# Designing a minibinder against an asterid dioxygenase

The target, an alpha-ketoglutarate-dependent dioxygenase from asterids, poses a mixed chemical problem. Its site includes a strand whose backbone offers hydrogen bonds, nonpolar side chains from neighboring strands and helices, and a few acidic groups. A binder has to accommodate all of these in one pose.

Target sequence: MAAPAMPLGEEFQPEAAIVNYFGSGDTLGGHLDDMEADWSKPIVSMSLGCKAIFLLGGKSRQDLPIAMFLRSGDIVLMAGKARECFHGVPRIFTDGENAEIAPLELQFSDQDDLCFLEYIRTSRININMRQVF

Starting binder, 74 residues: MSEKVYRLPLSFGDPVNKRKVELLIRLLKIAIEKHKDDDEARDLFIVVYDFLEYLEKNGFKESVDKIFRRRRRR

Here is the predicted structure of the unmutated complex.
């Protein structure tokens, strides 16, 4: 079967995806859940909507995490040793300017009601794609 | 295999509604355009978008979703 265009050196073939919605005040702790997962398979994490802080630590809780912003359209590839590292999303920005959603709002504001615009302004969506087999 | 529909089973961590699905579709379209010059990144979002469009056209049948989730193990 011809695969979609991938990181062609690696042949990532997504077989399932989980979609999660986050709003104001939501967080995603990344402590021990990754210790129960199959470490041999990569995870592709895609972020949509409001800006969030992503922390990537090490295999030990004592390792200092690297912090980065995830903005709408950003992708994180977790493969190999990165799969064994703690990770999480301690913060989602839902306060206007810090959310960095103005370009998104421009695509919606002329055609949508105010309630839906508020939903856009306060929401982050994460899509985790993985190989199951 | 381009003759058959490739489907990516999706699951949702929380209950979804029409507004959540609409938000997801709209943000996917924006991300696809943002990555117009990066085929690898763009294709990842397209895979999800194409499956959602398929489900929307076919009415988001619960039995279809359950069938995909159960049968992908086999």

Every complex here is a computed model, and every binding outcome is a prediction rather than a measurement. Substitutions are always in the binder, and each step is compared with the parent sequence, the best design up to that point.

## Step 1: L8F, P9R, L23Y

On the binder's first strand, L8 lies against target P14 through A17, and P9 makes a backbone hydrogen bond to target A17. In the first helix, L23 touches target F116, Y119, I120 and I125. The variant scores above the starting design and becomes the parent sequence.

F8 keeps the leucine's partners, Y23 rests on target F116 and Y119, and R9 adds a backbone bond to target E15. Proline lacks an amide hydrogen, so replacing it plausibly extends strand pairing, though no substitution is tested alone.

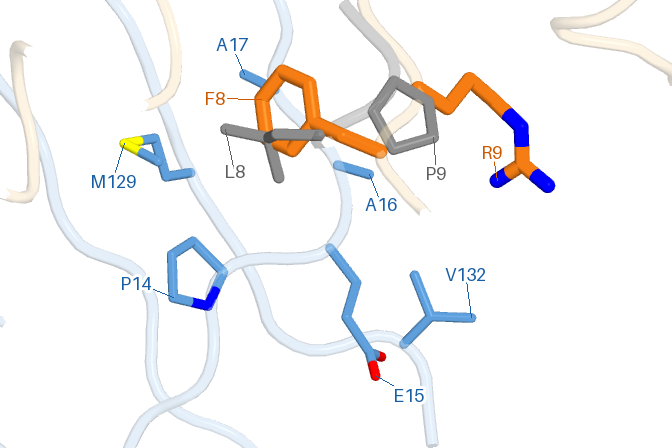
L8F and P9R beside target P14 through A17, with old side chains gray, new ones orange and target residues blue. Dashes in these pictures mark polar contacts in a single prediction; the discussion ignores those that don't recur across predictions.

## Step 2: F12K, R26E, L44K

Binder F12 touches target V19 and Y21. R26 meets target F108 and F116 and pairs with D113, while L44, in the second helix, contacts target F12 and I75. The result scores far below the parent.

The pose shifts. K12 finds target D26, but E26 loses the salt bridge and K44 sits among nonpolar groups, both likely costs.

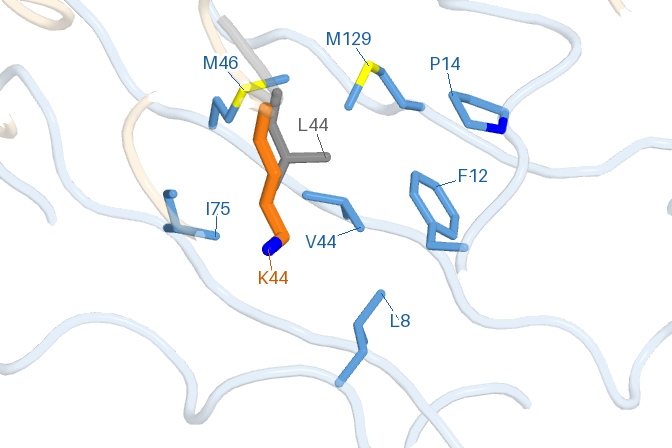
L44K with target F12, V44, I75 and M129.

## Step 3: E40R, F45W, R74K

Binder F45 nestles against target M46, L48, G73 and I75. E40 grazes target L8 and G9, and the terminal R74 has no lasting partner. This combination scores below the parent.

R40 only brushes target M1, K74 stays free, and W45 makes no stable contact. Tryptophan may be too large for the phenylalanine's niche.

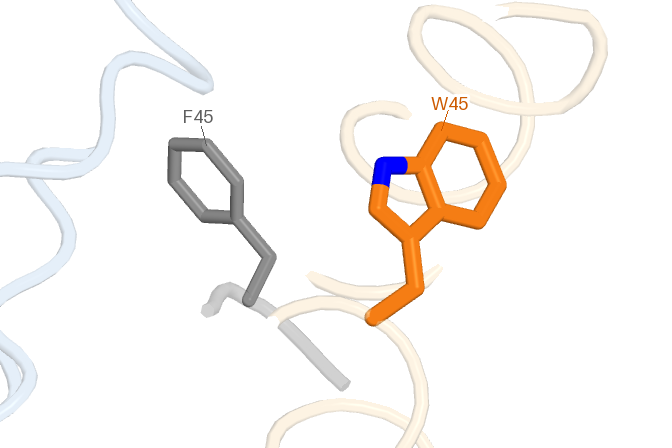
F45W, with the old binder laid onto the new pose and no target residue near enough to draw.

## Step 4: F8L, A31L, L44V

Binder F8 covers target P14 through A17, A31 sits lightly by target L48 and G73, and L44 meets target F12 and I75. The design scores far below the parent, with no reliable pose.

Leucine at 8 was compatible with the starting complex, so suspicion falls more on crowding at 31 or shortened reach at 44.

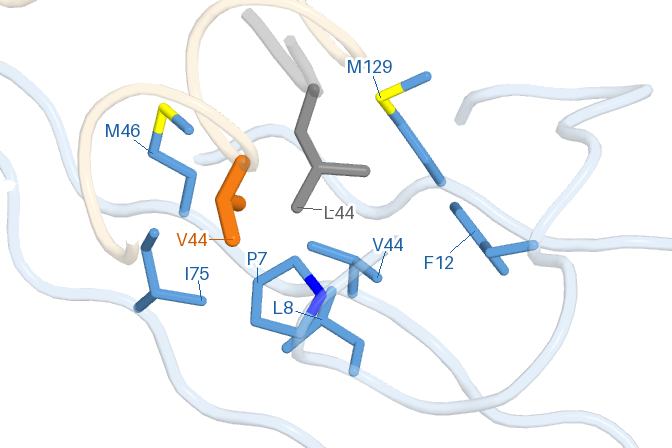
L44V with target F12, I75 and M129.

## Step 5: K20V, H35L, R74M

In the binder's first helix, K20 touches and hydrogen-bonds to target Y21, and H35 bonds to the backbone of target G73. R74 is unengaged. The variant scores far below the parent and cannot be placed confidently.

Leucine cannot replace histidine's side-chain hydrogen bond, and valine is a poor helix former; either could contribute.

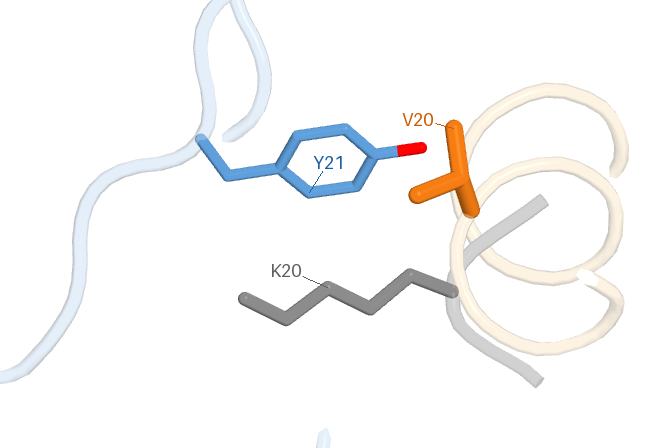
K20V near target Y21, with the variant laid onto the earlier design's pose.

## Step 6: S11T, P15K, R74Q

Binder S11 pairs through its backbone with target A17 and V19, while loop residues P15 and R74 make no steady contact. The design scores about level with the parent, which is retained.

T11 preserves the pairing, as expected for main-chain bonds, and K15 and Q74 remain free.

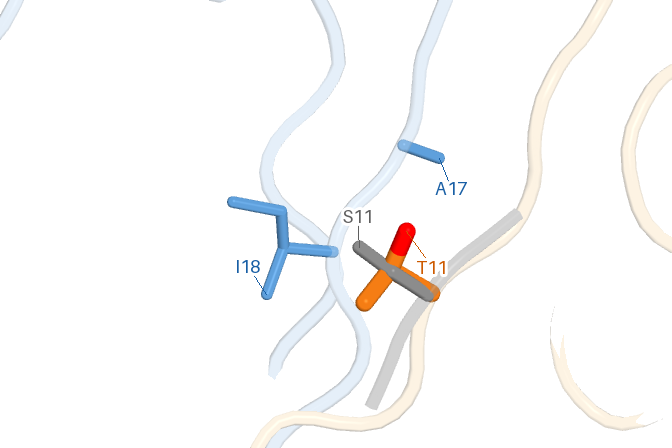
S11T beside target A17 and I18.

## Step 7: L10M, R26W, A31D

Binder L10 rests on target A17, R26 pairs with target D113, and A31 skims target L48 and G73. This set scores far below the parent, and no dependable complex emerges.

Tryptophan cannot form the salt bridge, and aspartate beside a leucine would probably be costly to strip of water.

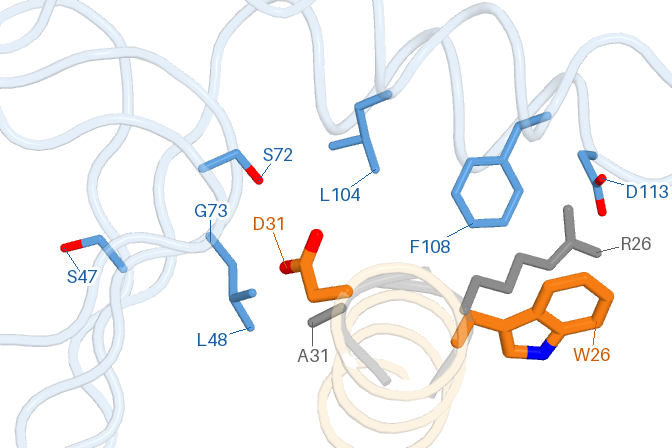
R26W and A31D with target L48, G73, F108 and D113.

## Step 8: G13Q, E40V, A41I

Binder G13 makes a backbone bond to target V19. E40 barely reaches target L8 and G9, and A41 just meets target I75. The variant scores roughly even with the parent and is not carried forward.

Q13 keeps the bond and adds target N20, V40 touches target P7 and L8, and I41 engages target I75. However, binder L27 loses target I120 and binder L44 loses target I75, perhaps canceling the gains.

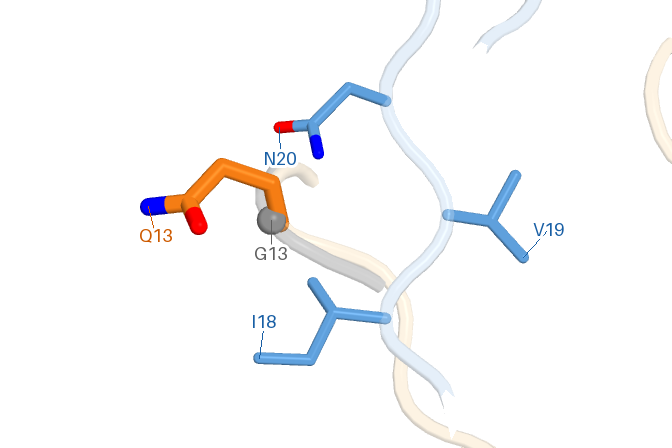
G13Q with target I18, V19 and N20.

## Step 9: F12Y, L27Y, L28I

Binder F12 contacts target V19 and Y21. L27 sits among target L48, L104, F116, I120 and I125, with L28 also on target L48. The outcome scores far below the parent.

Y27 keeps those neighbors, but the pose moves, and Y12 and I28 make only glancing contact. A bulkier residue at 27 may wedge the binder out of position.

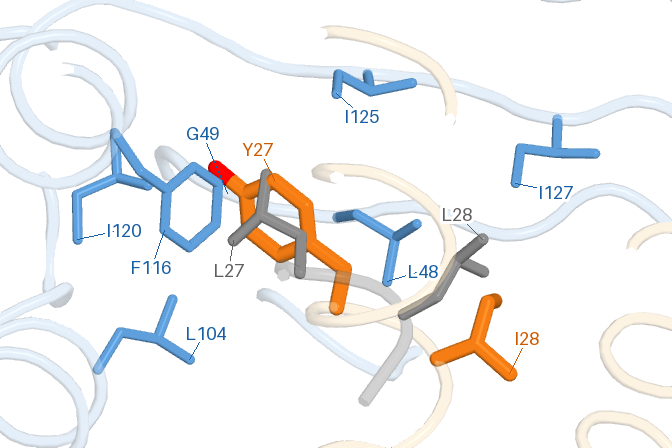
L27Y and L28I with target L48, L104, F116 and I125.

## Step 10: R7Y, F12R, L24F

Binder R7 leans on target F133, F12 on target V19 and Y21, and L24 on target V19 and I125. Together these score far below the parent.

In a displaced pose, F24 gains target L48 and I127, but Y7 is unengaged and R12 only grazes target N20. The extra packing apparently cannot compensate for the disturbed strand.

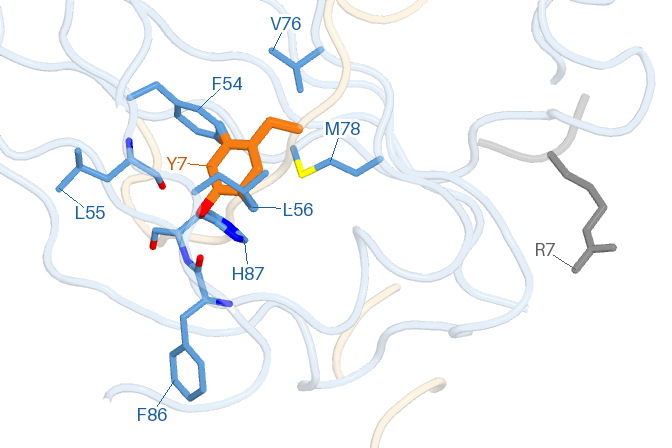
R7Y near target F54, L56 and F86, with the old binder laid onto the new pose.

## Step 11: F12R, R26K, A41Y

Binder F12 lies on target V19 and Y21, R26 contacts target F108, F116 and D113, and A41 skims target I75. The design scores below the parent.

K26 keeps the salt bridge, but R12 hardly reaches target Y21, and Y41 finds no partner. Every variant replacing F12 has shifted pose, suggesting that this ring helps position the strand.

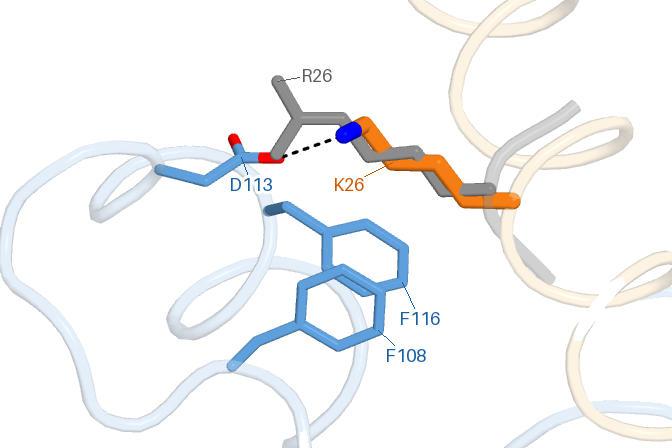
R26K with target F108, D113 and F116.

## Step 12: S11T, R26K, F51A

Binder S11 pairs with target A17 and V19, and R26 touches target F108 and F116 while bridging to D113. F51, in the second helix, has no steady target contact. This variant scores above the parent sequence and replaces it.

T11 and K26 keep the same partners, and A51 stays unengaged. Binder L44 gains target M129, while binder F45 loses target L48. These small changes do not clearly explain the improvement.

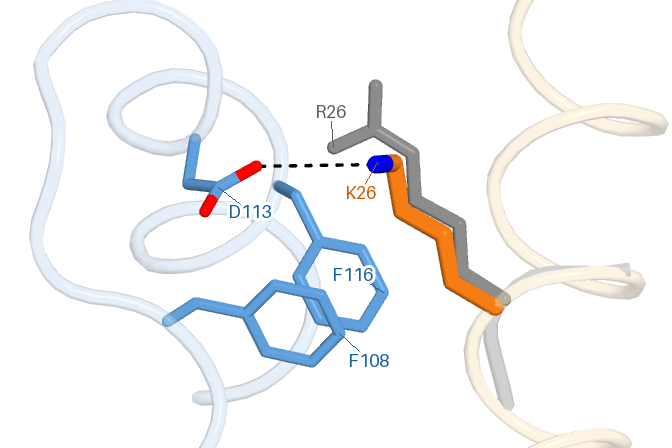
R26K beside target F108, D113 and F116.

## Step 13: L24F, L28E, I30T

Along the binder's first helix, L24 touches target V19 and I125, L28 target L48, and I30 target L104, Q107 and F108. The variant scores far below the new parent, without a credible pose.

Adding charge and polarity to this nonpolar face probably disrupts it, and F24 may crowd it.

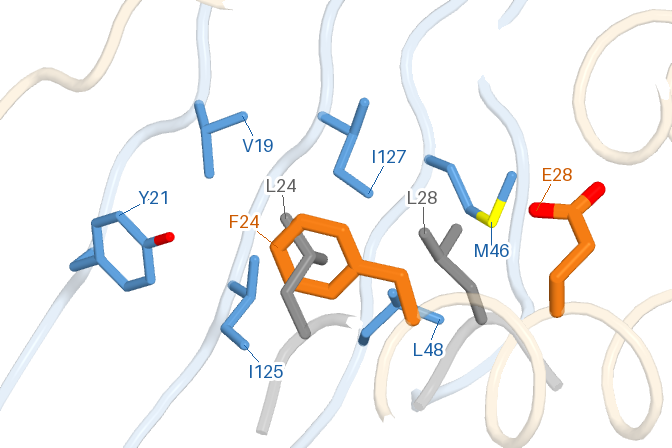
L24F and L28E with target V19, L48, I125 and I127.

## Step 14: R7Y, L10F, L44E

Binder R7 contacts target F133, L10 target A17, and L44 target F12, P14 and M129. The result scores far below the parent.

The strand slips, bringing Y7 to target A17 and F10 to target V19 and Y21. E44 meets target V44 and M129, which cannot offset its charge. Both changes are plausible penalties.

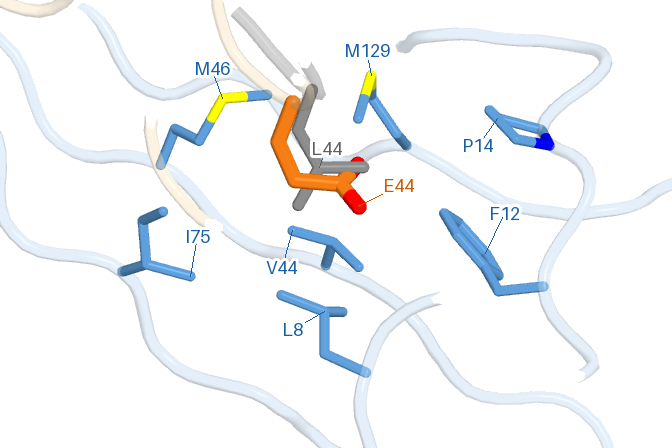
L44E with target F12, P14, V44 and M129.

## Step 15: K20L, A31H, D65K

Binder K20 bonds to target Y21, A31 skims target L48 and G73, and D65, on the second strand, brushes target F133. The design scores below the parent.

L20 touches target Y21 and Y119 without the hydrogen bond, and K65 is free. H31 bonds to target S72, while binder K34 loses target S72 and D74, so histidine may merely displace a useful neighbor.

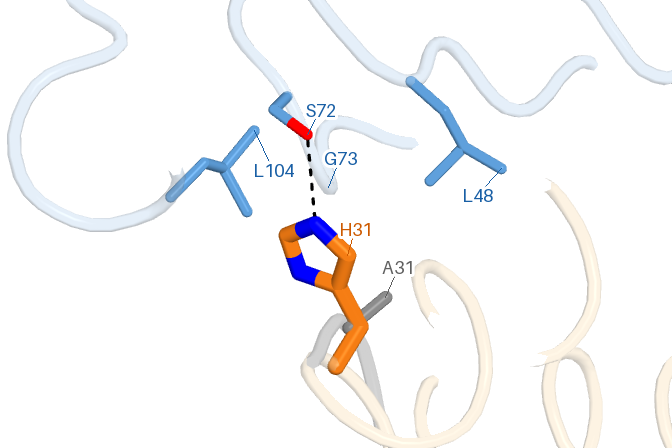
A31H with target L48, S72, G73 and L104.

## Step 16: R7W, L27Q, L44H

Binder R7 meets target F133, L27 occupies the cluster around target L48 and F116, and L44 touches target F12, P14 and M129. This trio scores far below the parent, leaving the pose uncertain.

Polar replacements for the leucines likely weaken the packing of both helices.

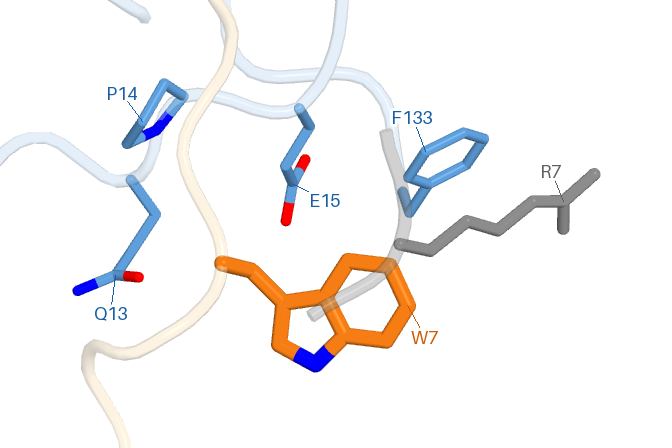
R7W near target P14, E15 and F133, with the variant laid onto the earlier design's pose.

## Step 17: R7V, R9F, Y23I

Binder R7 and R9 both touch target F133, and R9 pairs with target E15 and A17. Y23 lies on target C115, F116 and Y119. The variant scores far below the parent.

I23 still meets the target's helices, but V7 makes little contact, and F9 moves to target V19 and Y21. Replacing the arginines with nonpolar residues may encourage this different strand register.

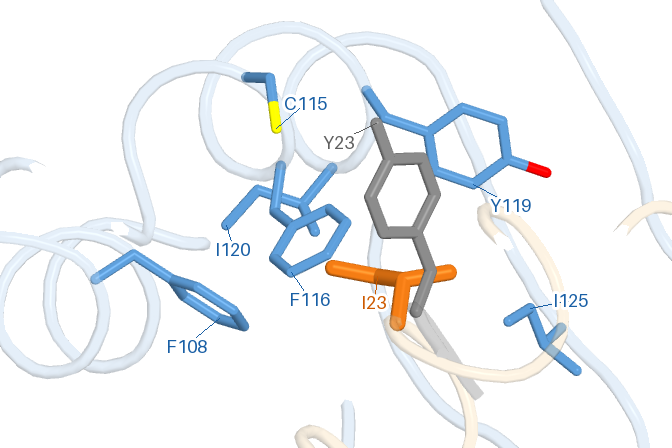
Y23I with target F108, F116, Y119 and I120.

## Step 18: F8T, V16L, Y23F

Binder F8 covers target P14 through A17 and M129, loop residue V16 touches target Y21, and Y23 meets target C115, F116 and Y119. The design scores far below the parent.

F23 spreads onto more neighbors, but L16 barely reaches target Y21. T8 gains a hydrogen bond to target P14 while giving up most of the ring's packing, probably a poor exchange.

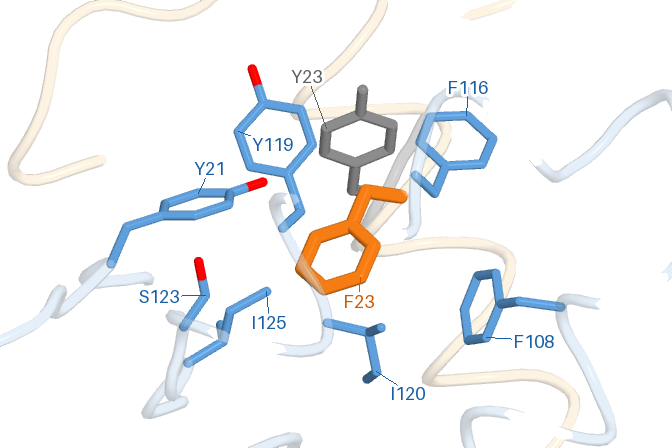
Y23F with target F116, Y119, I120 and I125.

## What this target wants from a binder

The best design comes from step 12 and carries L8F, P9R, S11T, L23Y, R26K and F51A. It scores far above the start, with a confidently predicted interface.

Final binder: MSEKVYRFRLTFGDPVNKRKVEYLIKLLKIAIEKHKDDDEARDLFIVVYDALEYLEKNGFKESVDKIFRRRRRR

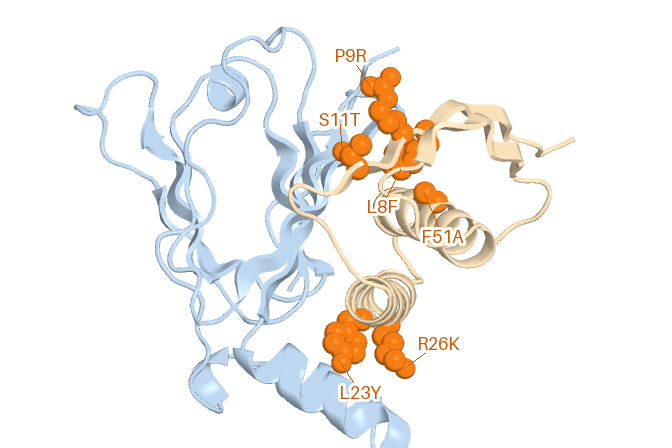
The final complex, with the target pale blue, the binder pale orange and side chains that differ from the start as orange spheres.

Substitutions were made in groups, so individual preferences remain inferences. The predictions favor backbone pairing from binder positions 9, 11 and 13 to target E15, A17 and V19, with a residue at 9 that can donate a backbone hydrogen bond. Phenylalanines at 8 and 12 pack alongside, and R7 rests on target F133.

On the binder's helices, they favor Y23 against target F116 and Y119, leucines at 24, 27, 28 and 44, I30, F45 and a small residue at 31. Around this nonpolar core, they favor a positive charge at 26 for target D113, with K20, K34 and H35 supplying polar contacts.

The models argue against replacing binder F12, putting charged or polar groups at 27, 28 or 44, and enlarging 24, 27, 31 or 45. Extra contacts seem to help little when they displace the paired strand or existing partners.